# Side-chain swaps in a minibinder against glucose-6-phosphate isomerase

Our target is a bacterial glucose-6-phosphate isomerase.

Target sequence: MNLTQPFVTEIDFASGQLSPARHVYQRRLSDMPGYYADADAVERTFANEGDRLIYEVQSVVLPADEGQLPHCTTRILPGRIGAEYHMTKGHFHARREQGEVYFGLSGQGMLLLQTADGKTSVQPIKAGTAAYVPPYWAHRTVNIGAEDFVFFCVWTAEAGHDYATIERDGFRKLIVLRDGQPTIIDNPKFI

Starting binder sequence: REGPLLSPKARARARHKEALIELAVEAAEKEYRERNAGSNILDVIELAAIVNRYAAEFAKLPF

Every structure and binding outcome here is a computed prediction, with no experiment behind it.

## A14H

We begin in the binder's first helix with A14H, and predicted binding is reduced. In the parent, meaning the best design so far, Ala14 rests against the target's Asp31 and Pro33. The variant cannot be placed reliably on the target, so we can only infer that a histidine ring is too bulky for a spot that suits a methyl group. We keep alanine.

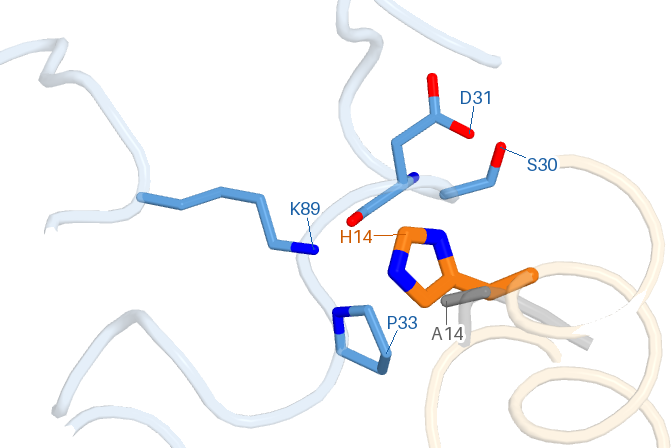
A14H is shown near the target's Asp31 and Pro33, with the old side chain gray, the new one orange and target residues blue. Here and below, any dashes link polar atoms that lie close in one sampled model; some don't hold up in repeat predictions, and the text doesn't count them.

## L42H

Now move to the loop between the binder's helices, where L42H is predicted to diminish binding sharply. The parent's Leu42 does double duty: its backbone hydrogen-bonds to the backbone of the target's Leu3 and Gln5, while it also nestles against the target's Thr4 and Pro63.

The variant has no dependable bound model. Histidine offers the same backbone groups, so the likely trouble is its polar ring, which may fit poorly here and unsettle the pairing. Leucine stays.

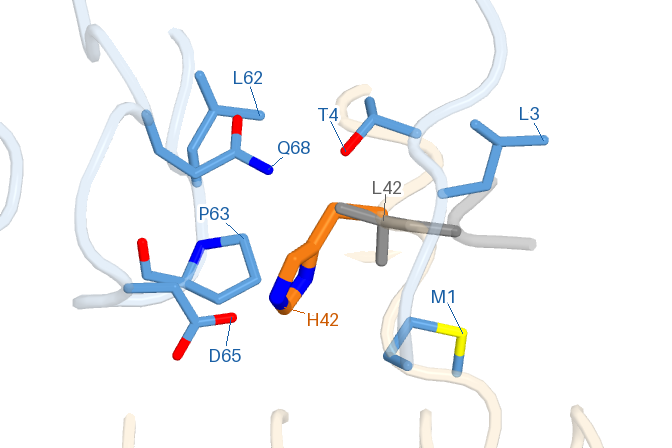
L42H is laid onto the parent's pose beside the target's Leu3, Thr4 and Pro63.

## E29F

Back in the first helix, E29F is expected to give a much weaker binder. The parent's Glu29 lies against the target's Pro63. Aromatic rings often stack well on proline, yet this variant's position on the target is uncertain. Perhaps the site accepts a flexible chain more readily than a broad, rigid ring. We leave the parent as it is.

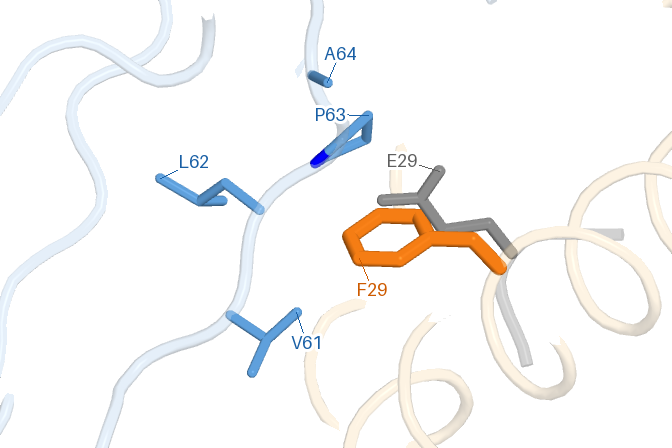
E29F is overlaid on the parent's pose near the target's Leu62, Pro63 and Ala64.

## R15L

For R15L, also in the first helix, the predicted effect is negative. The binder's Arg15 forms a salt bridge with the target's Glu167, and leucine has no charge with which to replace it. That loss is a plausible cause, although we have no trustworthy view of the new complex. Arginine remains.

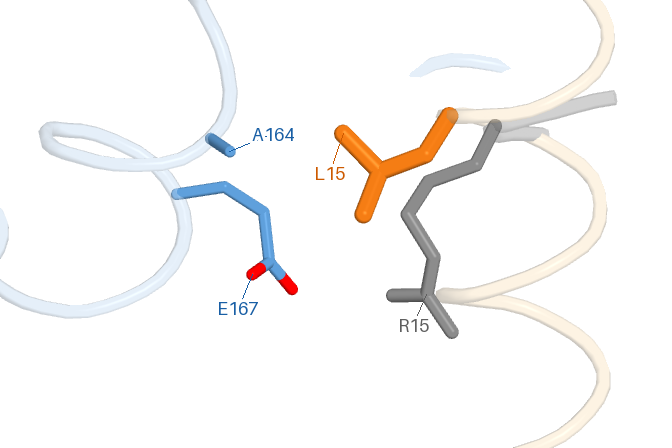
R15L appears with the target's Ala164 and Glu167.

## R15N and V44L

Here we combine R15N with V44L, at the start of the second helix, and predicted affinity falls steeply. Asparagine cannot preserve the salt bridge to the target's Glu167. Meanwhile, the binder's Val44 sits against the target's Phe7 and Leu62, where a longer leucine might be crowded. With simultaneous swaps and no reliable placement, we cannot divide the blame. Neither is kept.

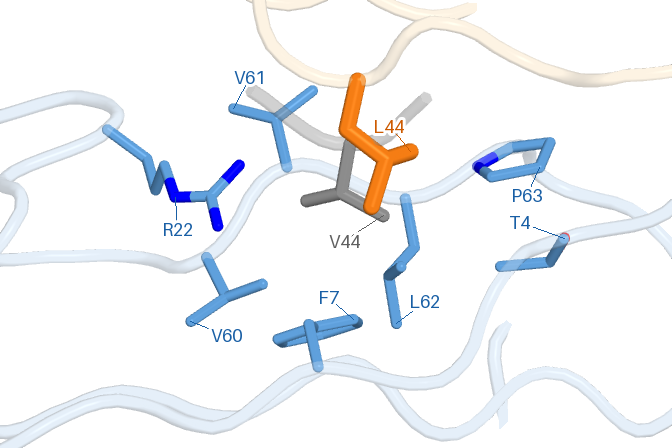
V44L is shown among the target's Thr4, Phe7 and Leu62.

## E29R

With E29R, predicted binding is essentially unchanged. The binder's Arg29 trades the contact with the target's Pro63 for one with Ala64 and a hydrogen bond to the backbone of Leu62. The second helix also picks up contacts with the target's Pro20, Arg22 and Val61.

Notice that added contacts need not add up to a benefit. Since either charge is tolerated where phenylalanine is not, flexibility or polarity may be what matters. We continue with glutamate.

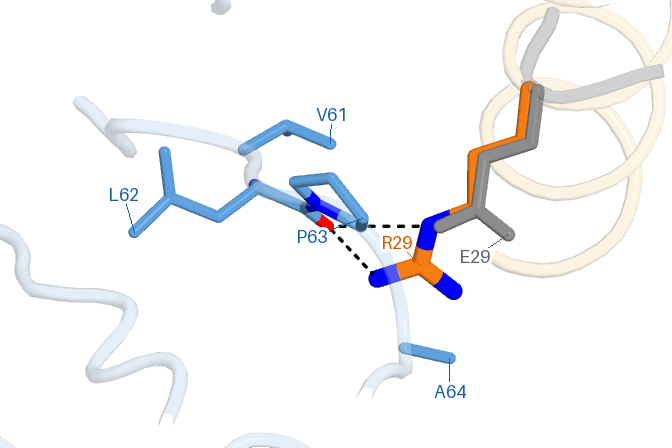
E29R is drawn beside the target's Leu62, Pro63 and Ala64.

## A10I and E22M

The variant carrying A10I and E22M, both in the first helix, is expected to be a weaker binder. In the parent, Ala10 only grazes the target's Pro33, and Glu22 hardly reaches the target's His161. Both swaps add hydrophobic surface, but the resulting complex is too uncertain to inspect. Such faint starting contacts do not explain the loss, and we drop the pair.

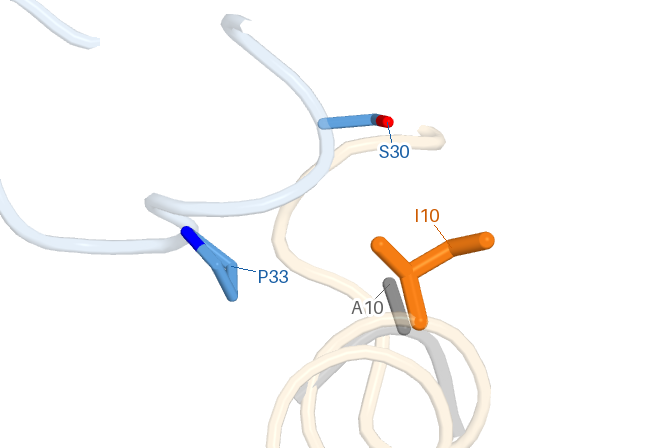
A10I is shown near the target's Ser30 and Pro33.

## A48N

In the second helix, A48N is predicted to boost binding greatly. The binder's Ala48 only brushes the target's Arg22. Asn48 settles against both Arg22 and Val61 on the target and hydrogen-bonds to the backbone of that valine. Elsewhere, the binder's Leu6 loses touch with the target's Ala39.

Why might this help? An exposed backbone needs hydrogen-bond partners, and the short amide appears to supply one while filling space that alanine leaves open. This variant becomes the parent.

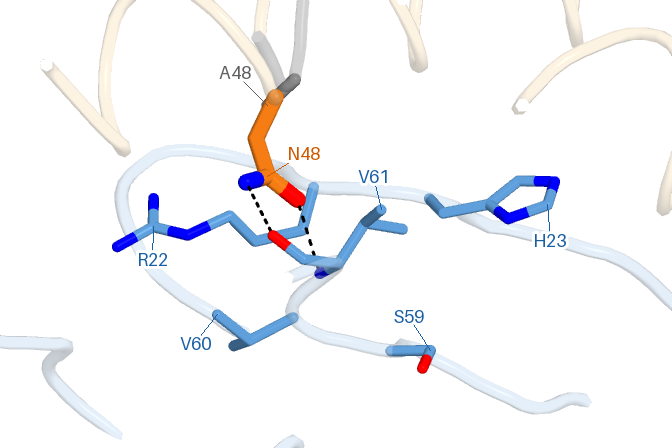
A48N appears with the target's Arg22, Val60 and Val61.

## L42F and V44P

Next come L42F and V44P together, and the predicted effect is about neutral. The binder's Phe42 retains the backbone pairing and the contacts with the target's Thr4 and Pro63. Its Pro44 still meets the target's Phe7 and Leu62 and adds Thr4 and Gln5, while its Ile41 loses contact with the target's Leu3.

Phenylalanine keeps position 42 hydrophobic, and proline is often comfortable at the start of a helix, which may explain the tolerance. The parent stays the same.

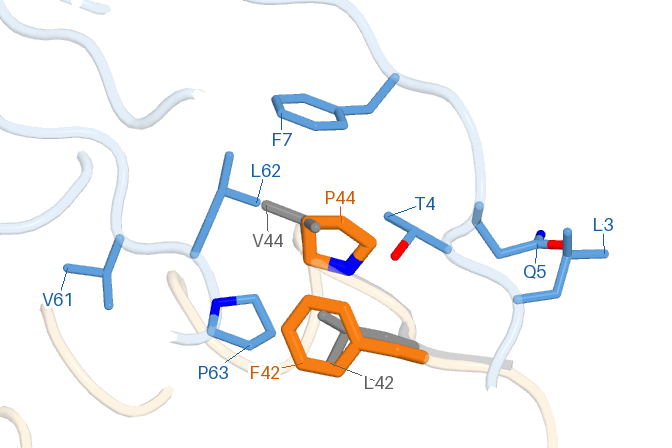
L42F and V44P are shown with the target's Thr4, Phe7, Leu62 and Pro63.

## I41L and N48A

When we pair I41L in the connecting loop with N48A, predicted binding is greatly reduced. The binder's Leu41 keeps isoleucine's contacts with the target's Leu3 and Gln5 and adds Thr4. Its Ala48 touches the target's Arg22 but gives up Val61, hydrogen bond included.

Gains elsewhere, including a salt bridge from the binder's Arg33 to the target's Asp65, do not compensate. Losing asparagine is the natural suspect, though this variant does not isolate it. We take neither swap forward.

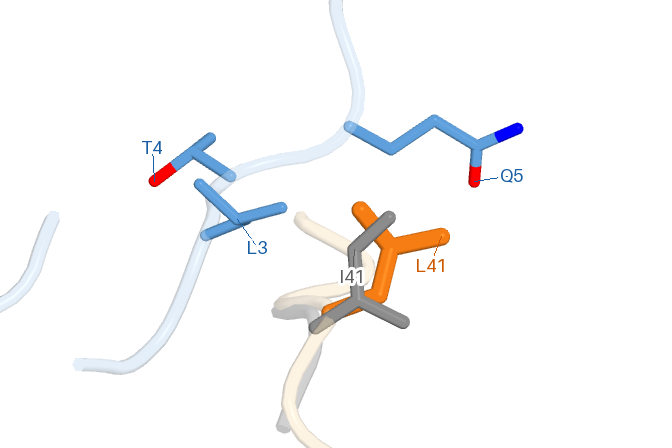
I41L is drawn alongside the target's Leu3, Thr4 and Gln5.

## V51L

Further along the second helix we try V51L, and predicted affinity falls. Like valine, the binder's Leu51 contacts the target's His23 and Val61. The differences lie elsewhere: the binder's Ile21 and Val25 lose their respective contacts with the target's Tyr25 and Val61, although its Leu6 regains the target's Ala39. The larger side chain may nudge the first helix away from the surface. We retain valine.

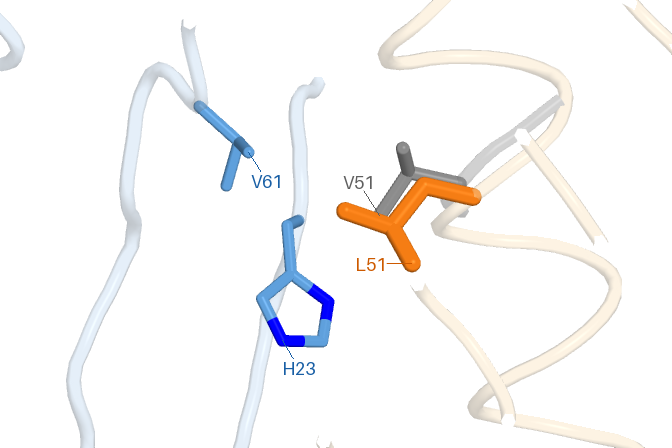
V51L is shown against the target's His23 and Val61.

## D43Q

The loop swap D43Q has a strongly negative predicted effect. The binder's Asp43 makes only glancing contact with the target's Gln5, and the variant yields no convincing complex, so contacts leave this unexplained. One possibility lies within the binder: an aspartate just before a helix often caps it, and might hold this loop in shape. Aspartate stays.

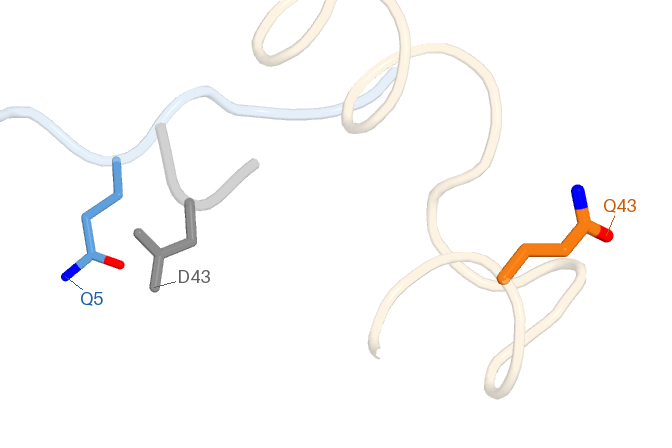
D43Q is superimposed on the parent's pose next to the target's Gln5.

## L6N

Turn now to the binder's N-terminal loop, where L6N improves predicted binding. Leu6 leans on the target's Pro33, whereas Asn6 hydrogen-bonds to the backbone of the target's Gly34. Next door, the binder's Leu5 leaves the target's Leu29 and Ser30 for Glu43, to which its backbone now hydrogen-bonds.

Again an asparagine finds exposed target backbone, and the benefit may come from that bond, the resettled loop or both. The new parent carries L6N and A48N.

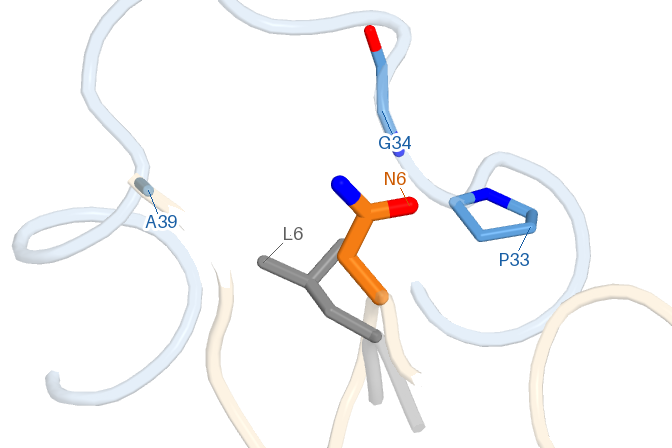
L6N appears near the target's Pro33, Gly34 and Ala39.

## N40D

In the connecting loop, N40D leaves predicted affinity about level. Either residue pairs through its backbone with the backbone of the target's Asn2 and Leu3. Those bonds do not involve the side chain, which probably explains why a similarly shaped replacement makes little difference despite its charge. We stay with asparagine.

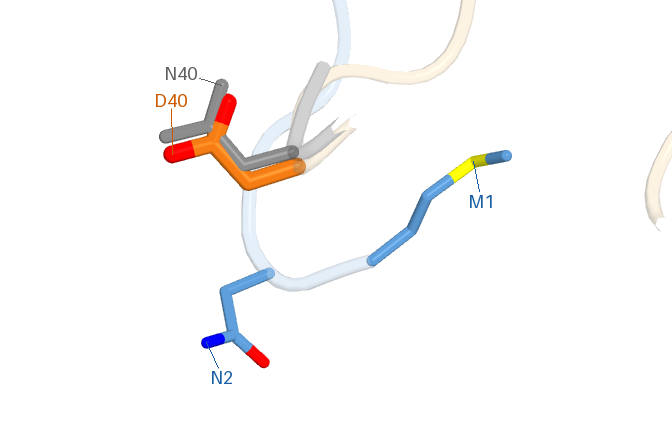
N40D is shown beside the target's Met1 and Asn2.

## R13H and I41L

Combining R13H in the first helix with I41L is predicted to diminish binding. The binder's Arg13 hydrogen-bonds to the target's Ser30, while the shorter His13 finds no lasting partner. At binder position 41, leucine preserves the contacts with the target's Leu3 and Gln5. Other contacts come and go, with the binder's Ile45, for example, losing the target's Phe7.

The missing hydrogen bond could be responsible, but I41L has now appeared in two unfavorable pairs and may carry its own cost. Neither swap is adopted.

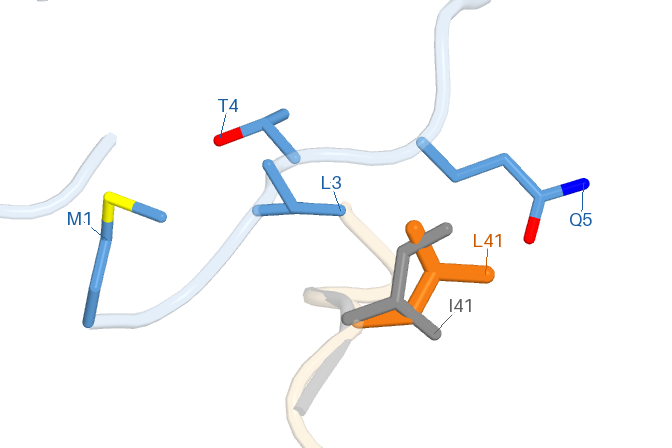
I41L appears with the target's Met1, Leu3, Thr4 and Gln5.

## N48A

Now take N48A alone: predicted binding is reduced. The binder's Ala48 loses the hydrogen bond and the packing with the target's Val61, and scarcely reaches Arg22. Its helix neighbors Ile45, Val51 and Asn52 shed contacts too. This isolates the contribution of the binder's Asn48 and suggests that it helps seat the whole second helix. We keep it.

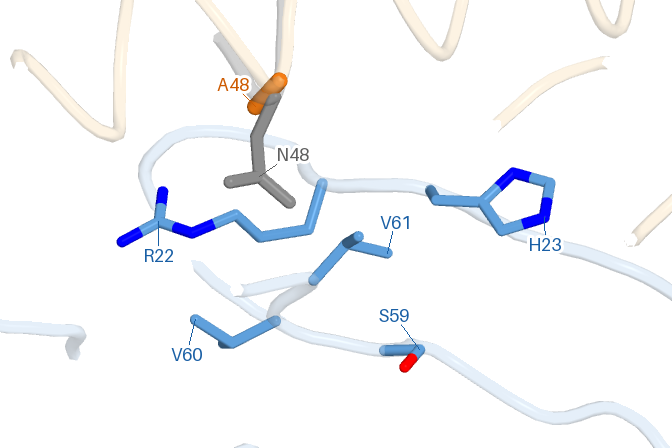
N48A is drawn with the target's Arg22, His23 and Val61.

## I21E and I45E

With I21E and I45E, one in each helix, predicted affinity rises. The binder's Ile21 and Ile45 lie against the target's Tyr25 and Phe7, respectively. The glutamates form salt bridges instead, Glu21 with the target's Arg27 and Glu45 with the target's Arg22.

There are trade-offs. The target's Arg27 loses its bridge to the binder's Glu18 and sits near the like-charged binder Lys17, and some hydrophobic contacts disappear. On the other hand, the binder's Arg33 bridges to the target's Asp65. Matching the target's arginines plausibly outweighs the costs, though we cannot credit either swap alone. Both join the parent.

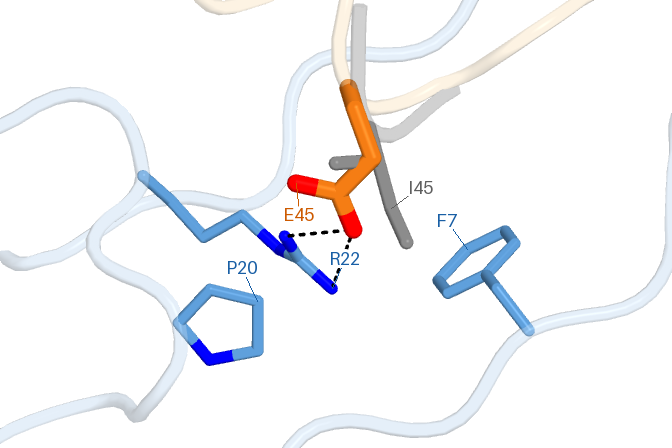
I45E is shown with the target's Phe7, Pro20 and Arg22.

## N48H

With N48H, predicted binding is roughly unchanged. The binder's His48 keeps the hydrogen bond to the backbone of the target's Val61 and spreads onto Arg22 and Val60, while the binder's Leu47 loses the target's Leu62 and Pro63. Histidine and asparagine both offer a side-chain hydrogen bond that alanine cannot, which suggests that this bond is the useful feature. Asparagine remains.

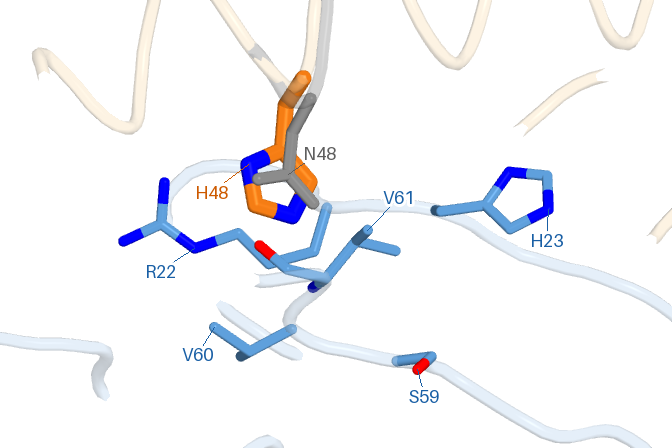
N48H appears among the target's Arg22, Val60 and Val61.

## The design with L6N, I21E, I45E and A48N

The best design of the series carries these four swaps and is expected to be a much stronger binder than the starting one.

Final sequence: REGPLNSPKARARARHKEALEELAVEAAEKEYRERNAGSNILDVEELNAIVNRYAAEFAKLPF

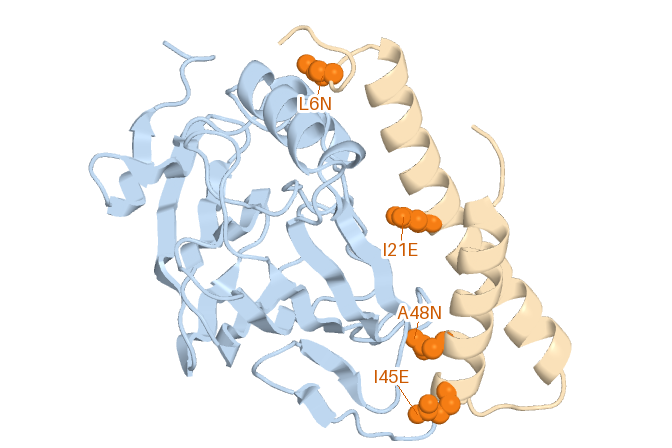
The whole final complex shows the target in pale blue and the binder in pale orange, with the side chains changed by L6N, I21E, I45E and A48N as orange spheres.

## What this target wants from a binder

So what do the predictions favor? First, they favor polar side chains that reach the target's backbone: asparagine or histidine at binder position 48 for the target's Val61, and asparagine at position 6 for its Gly34.

Second, they favor complementary charges. That means arginine at binder position 15 facing the target's Glu167, and glutamates at 21 and 45, tested only together, facing its Arg27 and Arg22.

Third, they favor a connecting loop that pairs with the backbone of the target's N-terminus, with a hydrophobic residue at binder position 42 and aspartate at 43. There is some latitude nearby, since N40D is tolerated, as is L42F together with V44P.

Finally, they favor keeping close contacts compact, with alanine at binder position 14 and valine at 51. The predictions argue against extra bulk at those sites and against alanine at 48, and strongly against phenylalanine at 29, histidine at 42 and glutamine at 43.